Mutating a nanobody against a phage tail assembly protein

Target, a phage tail assembly protein from Betaproteobacteria (possibly one domain of it): MITQVGVLPVGIEVDGVVHSEFELRPQLVRDSIEALKDERAVGNDSLFGLALLAQQLMKLGSLQKEQITLDLLLDAYDVDMSVLMEAAASLRERLKTFRGEASQPAQAAATTA

Starting nanobody, numbered sequentially along the chain: QVQLVETGGGLVQAGGSLRLSCAASGRTFSAYIMAWFRQAPGTEREFVALIISPRFTKYADSVKGRFVISRDNDKNMAYLQMNSLKSEDTAIYYCGADTRRFVLVDGNQVDLDYWGQGTQVTVSS

Structure prediction before any mutation:
Amino acid sequence: MITQVGVLPVGIEVDGVVHSEFELRPQLVRDSIEALKDERAVGNDSLFGLALLAQQLMKLGSLQKEQITLDLLLDAYDVDMSVLMEAAASLRERLKTFRGEASQPAQAAATTA
Amino acid sequence: QVQLVETGGGLVQAGGSLRLSCAASGRTFSAYIMAWFRQAPGTEREFVALIISPRFTKYADSVKGRFVISRDNDKNMAYLQMNSLKSEDTAIYYCGADTRRFVLVDGNQVDLDYWGQGTQVTVSS
């Protein structure tokens, strides 16, 4: 599974500890369904997008997965969200070609560069 | 230009230990992500370990519990402590680094911008 690993510019503070290191997985169809369980995300594209990011975050500092929620992300600085959204967009773009190169044996080695 | 230089390789008996070091040139290079890879003859380069901070490390399954990655940001150094070495660990070990805030990870591949020349580790039985 392809992921993005990285570090937030500012980080999100929980109980006096700043959490900056992240790992982000590709969006699944299930993530959209889970995001819509929060009624605030219904009809609000910005809240829906943040709820999706909370689903996709596999790691954020030393937080337990259950702590990575829409509410947590709502209190993040916008410069941190810009990095997460950029990482998610880059991951989505890479996913479009992820398996396409395997159908061309002569080009399989180029994907390792 | 940024240079990464690995040191600490050599010949060691199975069950022994080695500590690899990776130095980045000067204090003007600041990496968010540092990693170790290895390559044995006739194989693809294999991910060994990655570090962002003491709270965020990743290891290949083949080295978990035996290898420890660490870094010293003040010295622009990364380290790989290799314990309980096996003949299968024989390879050229490469240090990698990236100044971007995020990089792609795909199984045993990490897309890093900066690479060292490598240091040979040979484990004899």

All structures and binding effects described here are computed predictions, and none is a measurement.

What is the expected affinity change for the F56W variant? Prediction: a decrease from the starting design, which remains the incumbent. In CDR2, Phe56 rests against target Val5, Glu21, Phe22, Glu23 and Lys59. Tryptophan keeps most of these contacts but loses Phe22, suggesting that the larger ring fits this strand surface less well.

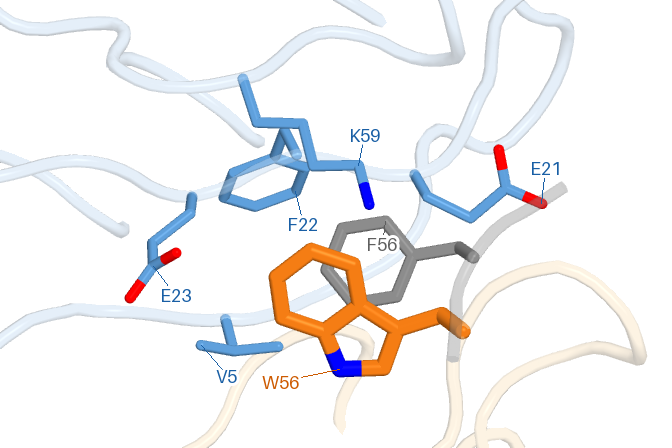
F56W beside target Val5, Glu21, Phe22, Glu23 and Lys59, with the old side chain gray, the new one orange and target residues blue. Dashes in these pictures mark polar contacts in a single prediction; the text follows the consensus of the predictions, so the two can differ.

Is R101P bad news for binding? Prediction: yes, binding suffers. Proline at this CDR3 position preserves the backbone pairing with target Val7 and the contact with Val83. It cannot make arginine's additional hydrogen bonds to the target backbone at Val7 and Leu8, and it loses Pro9, which probably explains the cost.

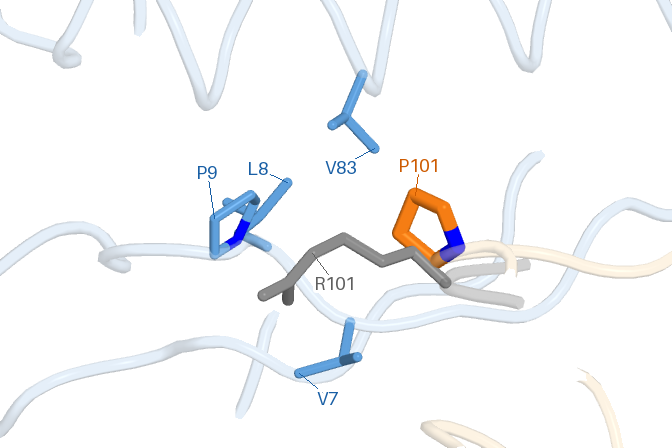
R101P with target Val7, Leu8, Pro9 and Val83.

Is the I33L, S53G variant a weaker or stronger partner for the target? Prediction: much weaker. Ile33 in CDR1 only grazes the target, and leucine makes no lasting contact. Glycine in CDR2 removes the hydroxyl with which Ser53 hydrogen-bonds to target Glu21. That is a plausible cause, though the two mutations are not separated.

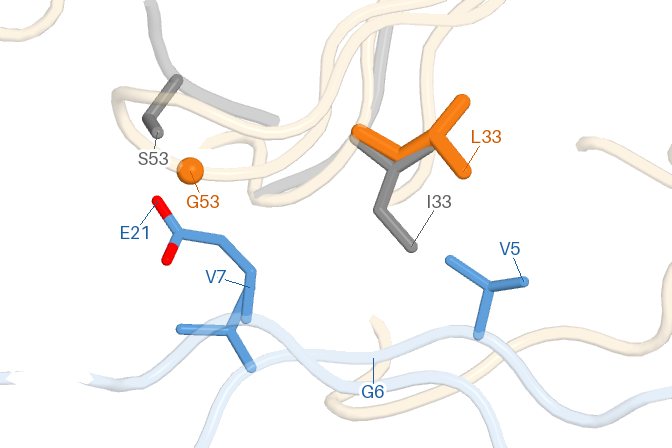
S53G and I33L near target Val5, Gly6, Val7 and Glu21.

How is affinity expected to change with L104Y and D106T in CDR3? Prediction: it falls. Tyr104 retains leucine's contacts with target Ile2, Gln4 and Arg94, reaches Leu91 and hydrogen-bonds to Ser90. Thr106 trades target Ile2 for Phe98. The interface looks richer, so the contacts do not explain the decline.

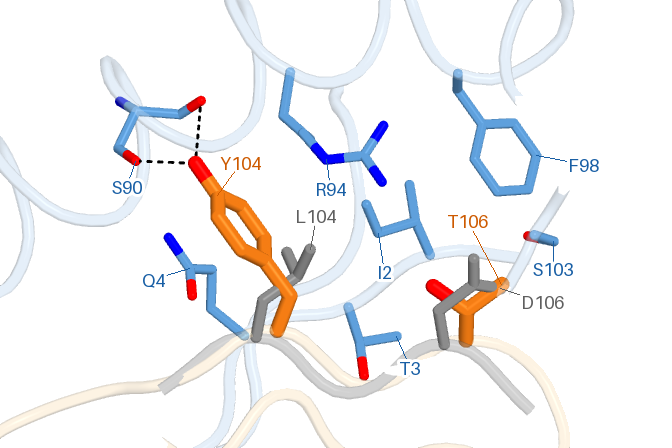
L104Y and D106T among target Ile2, Gln4, Ser90, Arg94 and Phe98.

Do Y32A, F102Y and Q109M spell trouble for binding? Prediction: yes, binding weakens. Alanine gives up most of Tyr32's contact with target Val7. Phe102 in CDR3 lies between the target's strands and a helix, touching Gln4, Phe22, Val83, Glu86 and Ala87, and tyrosine loses Val83. Binder position 109 makes no stable contact either way. Either loss of hydrophobic packing could contribute.

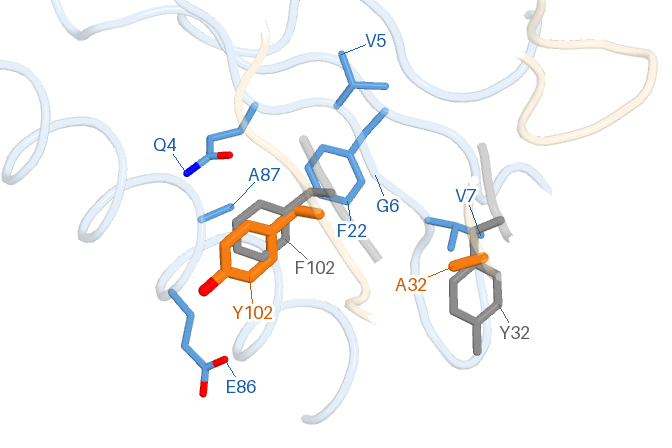
F102Y and Y32A with target Gln4, Val7, Phe22, Glu86 and Ala87.

Does K58R make a weaker or stronger partner? Prediction: apparently neither, and the incumbent stays. Both side chains form a salt bridge from CDR2 to target Glu23, although arginine also approaches the like-charged target Lys59. Either positive residue seems to serve.

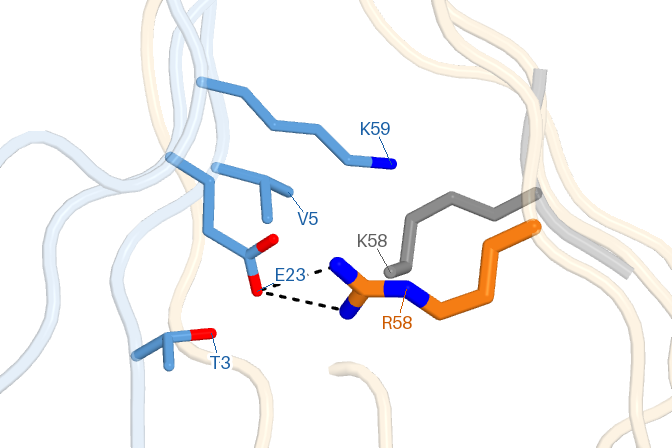
K58R near target Glu23 and Lys59.

What affinity change is expected from I52T with R55P? Prediction: a large decrease. Thr52 touches target Val7 instead of Gly6 and Glu21. Pro55 forfeits arginine's salt bridge to target Glu21 and its hydrogen bond to the Val18 backbone. The binder's Ser53 also lets go of target Glu21, so the pair seems to dismantle CDR2's hold on that carboxylate.

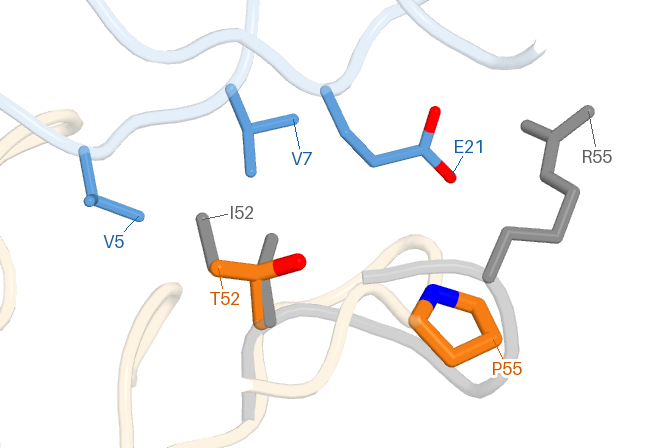
R55P and I52T by target Val5, Val7 and Glu21, with the old binder laid onto the new pose.

Is T57Y bad news for binding? Prediction: no, it is neutral news, and the mutation is not kept. Although it lies between two contacting CDR2 residues, position 57 does not engage the target as threonine or tyrosine. The added ring presumably has nothing to grip.

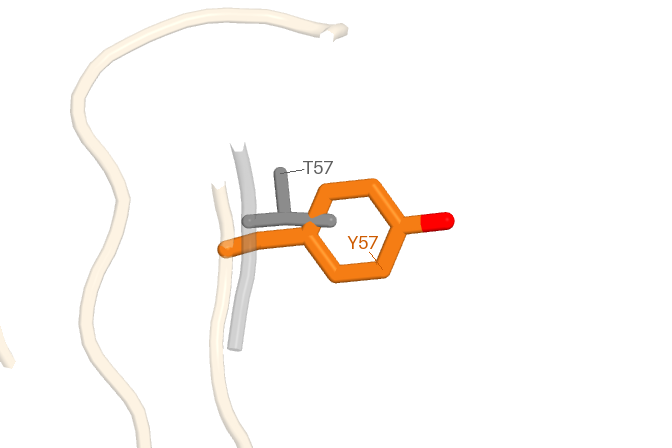
T57Y, with no target residue near enough to draw.

Is the F102N, D106I, Q109Y variant a weaker or stronger partner? Prediction: far weaker. Asn102 hydrogen-bonds to target Gln4 but abandons Phe22, Val83, Glu86 and Ala87. Ile106 adds target Phe98 and Ala102 to its Ile2 contact, while Tyr109, like glutamine, finds no partner. Vacating the space filled by the ring at binder position 102 is the likeliest cost.

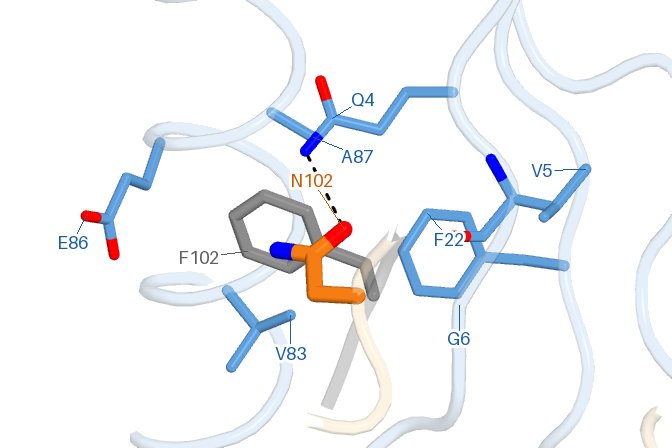
F102N with target Gln4, Phe22, Val83, Glu86 and Ala87.

What is the expected affinity change for Y32R with F56I? Prediction: a steep drop. Arg32 loses tyrosine's contact with target Val7, and Ile56 keeps only target Glu21 from the patch that phenylalanine covers. The binder's Arg55 also loses its salt bridge and hydrogen bond. A branched side chain may be a poor substitute for a flat ring, though Y32R could share the blame.

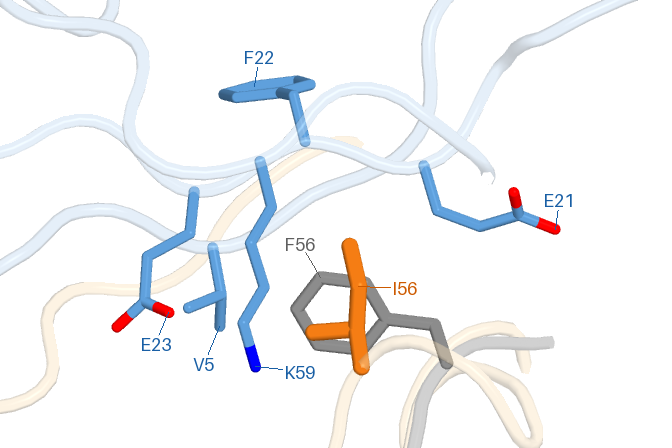
F56I against target Val5, Glu21, Phe22, Glu23 and Lys59.

Are V105Y and Q109R bad news for binding? Prediction: no, binding improves, and this variant becomes the incumbent. In CDR3, Tyr105 keeps valine's backbone pairing with target Thr3 and its contact with Val5, and adds another hydrogen bond to Thr3. Arg109 brushes target Ala106, where glutamine makes no stable contact. The gain cannot be assigned to either mutation alone.

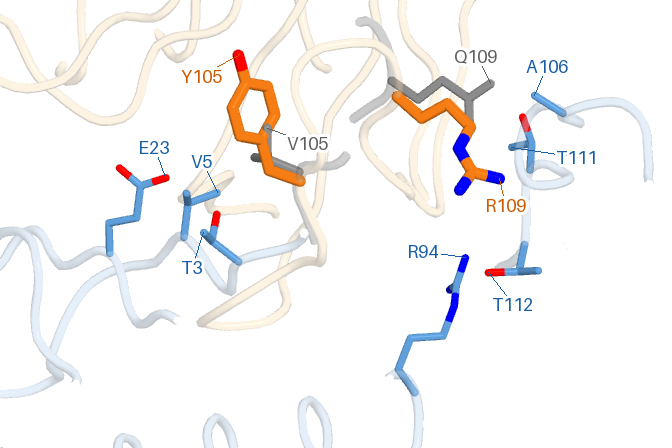
V105Y and Q109R near target Thr3, Val5, Arg94 and Ala106.

Do P54N, F102H and L104S make a weaker or stronger partner? Prediction: stronger, and all three pass into the new incumbent. Position 54 in CDR2 stays out of contact. His102 loses target Val83 but keeps phenylalanine's other contacts and adds a hydrogen bond to Gln4. Ser104 still touches target Ile2 and Arg94, and its side chain now supplies a hydrogen bond to Gln4 in place of leucine's backbone one. Satisfying that amide while retaining a ring may be what helps.

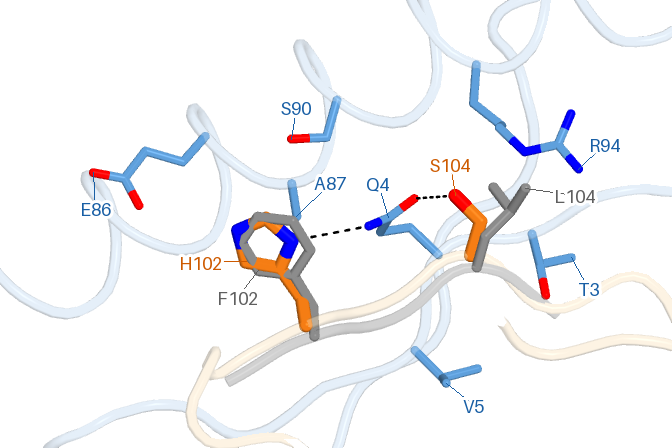
F102H and L104S around target Gln4, Glu86, Ala87 and Arg94.

How is R109K expected to change affinity? Prediction: hardly at all, so arginine stays. In the incumbent, Arg109 now forms a salt bridge with target Glu101 while lying near the positive target Arg94. Lysine reproduces both the attraction and the possible repulsion.

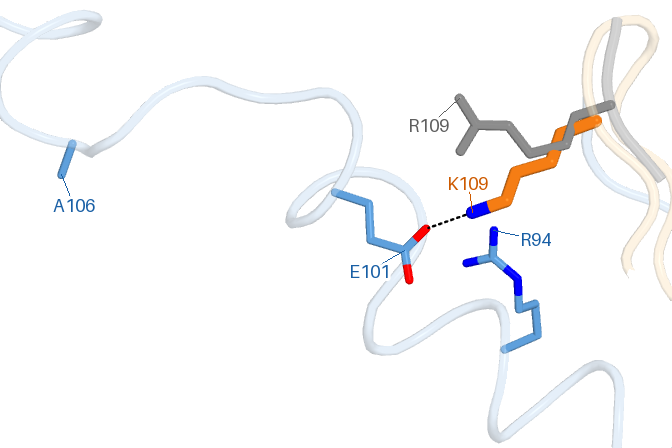
R109K with target Arg94, Glu101 and Ala106.

Do F56L, S104D and D106S spell trouble for binding? Prediction: yes, binding suffers badly. Leu56 holds target Glu21 but loses Val5, Glu23 and Lys59, and the binder's Ser53 loses its hydrogen bond. Asp104 gains a salt bridge to target Arg94 but leaves Ile2, which Ser106 only skims. The new charge pair seems unable to repay so much lost packing.

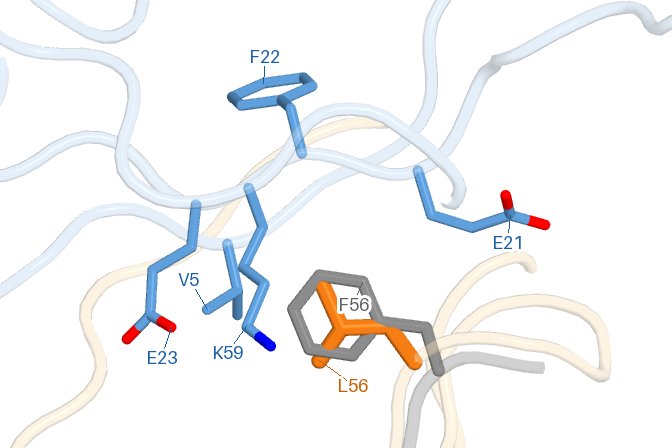
F56L beside target Val5, Glu21, Phe22, Glu23 and Lys59.

Is the S53A, F56S, D111H variant a weaker or stronger partner? Prediction: much weaker. Ala53 loses serine's bond to target Glu21, and Ser56 bonds to that glutamate but uncovers the rest of phenylalanine's patch. In CDR3, His111 removes a negative charge near target Glu101 and hydrogen-bonds to Arg94. The binder shifts, and its Arg101 loses hydrogen bonds to the target backbone, suggesting damage beyond the mutated sites.

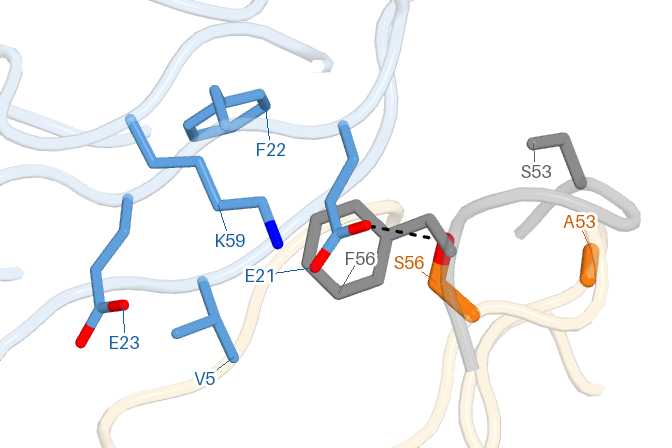
F56S and S53A with target Val5, Glu21, Glu23 and Lys59.

What is the expected affinity change for I52M with F56R? Prediction: a large decrease. Met52 matches isoleucine's current contacts with target Val5, Gly6 and Val7. Arg56 makes a salt bridge to target Glu21, but gives up the ring's wider packing and puts positive charge near Lys59. The binder shifts and its Ser53 disengages, so losing the ring is again the main suspect.

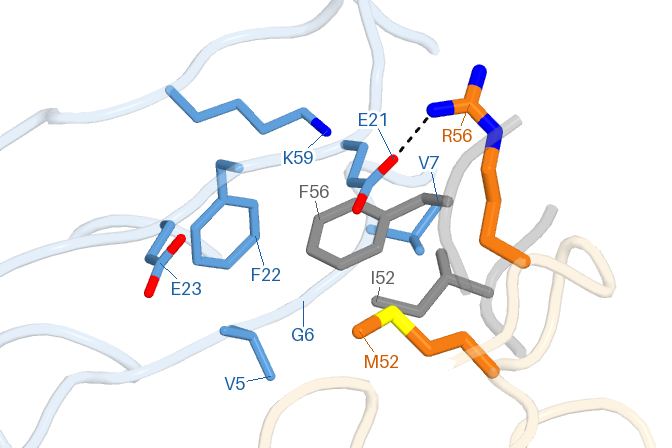
F56R and I52M near target Val5, Val7, Glu21 and Lys59.

Is D98G bad news for binding? Prediction: no, binding rises, giving a new incumbent. Neither aspartate nor glycine at this CDR3 position makes a lasting target contact. Elsewhere, binder Asp106 gains target Phe98, and binder Arg109 bonds to the backbone of target Glu101, while the binder's Tyr32 and Tyr105 lose some contacts. The effect is probably indirect, perhaps because glycine lets the loop settle differently.

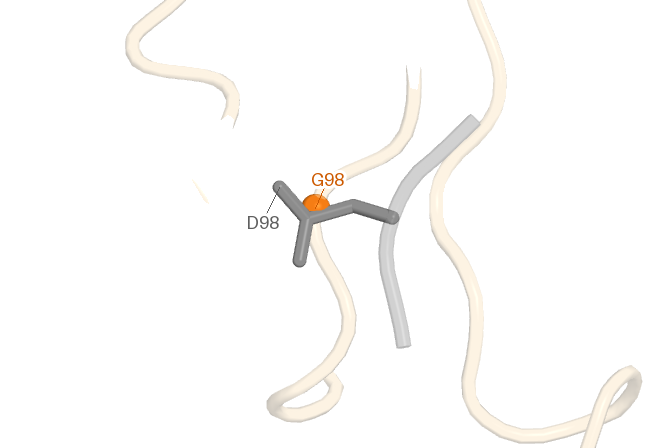
D98G, with no target residue close enough to show.

Do S104Q, Y105A and R109K make a weaker or stronger partner? Prediction: far weaker, so the incumbent stands. Gln104 swaps target Ile2 and Gln4 for a hydrogen bond to Arg94. Ala105 touches target Val5 but loses the backbone pairing with Thr3. Lys109 drops arginine's bonds to the target backbone at Phe98 and Glu101, and the binder shifts. R109K alone is neutral in an earlier incumbent, which casts suspicion on the other two mutations without clearing it here.

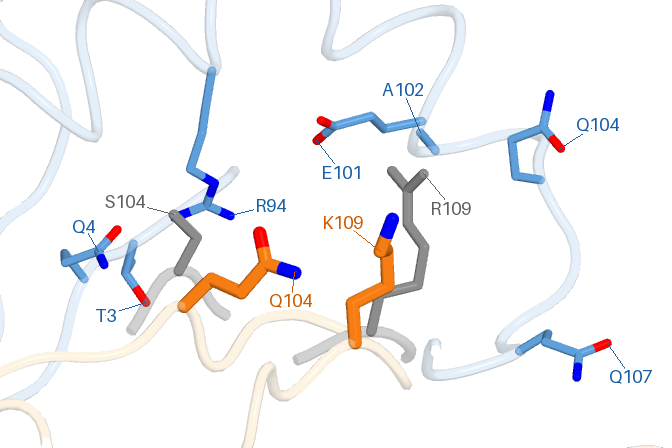
R109K and S104Q with target Thr3, Gln4, Arg94 and Glu101.

The best design carries P54N, D98G, F102H, L104S, V105Y and Q109R. It is predicted to bind far better than the starting nanobody, with a confidently modelled interface.

Final sequence: QVQLVETGGGLVQAGGSLRLSCAASGRTFSAYIMAWFRQAPGTEREFVALIISNRFTKYADSVKGRFVISRDNDKNMAYLQMNSLKSEDTAIYYCGAGTRRHVSYDGNRVDLDYWGQGTQVTVSS

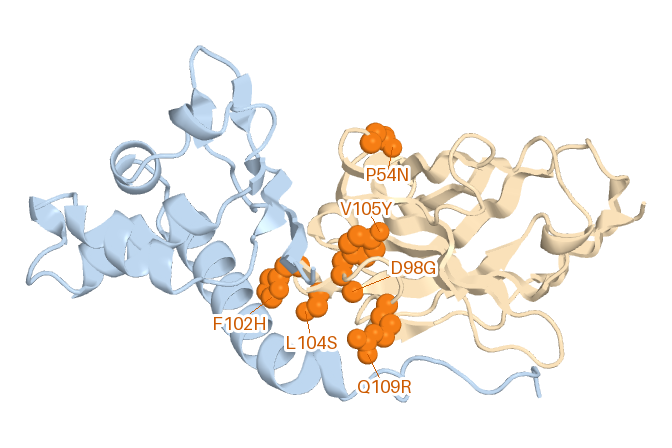
The final complex, with the target pale blue, the binder pale orange and side chains that differ from the start as orange spheres.

For this target, the predictions favor a CDR3 whose backbone, at positions 101, 103 and 105, pairs with the target strand at Val7, Val5 and Thr3. They favor arginine over proline at binder position 101, a ring at 102 and a small polar residue at 104, with His102 and Ser104 both bonding to target Gln4. Tyr105 and Arg109 are favored as a pair, and glycine at binder position 98 seems to help indirectly.

In CDR2, the predictions favor hydrophobic Ile52 over the target strand, Ser53 and Arg55 bonding to target Glu21, and a positive residue at 58 facing target Glu23. Above all they favor keeping the binder's Phe56, since every variant replacing it fares worse, although only tryptophan is tried alone. They argue against stripping CDR2's bonds to target Glu21, and against giving up broad ring packing for a single new hydrogen bond or salt bridge.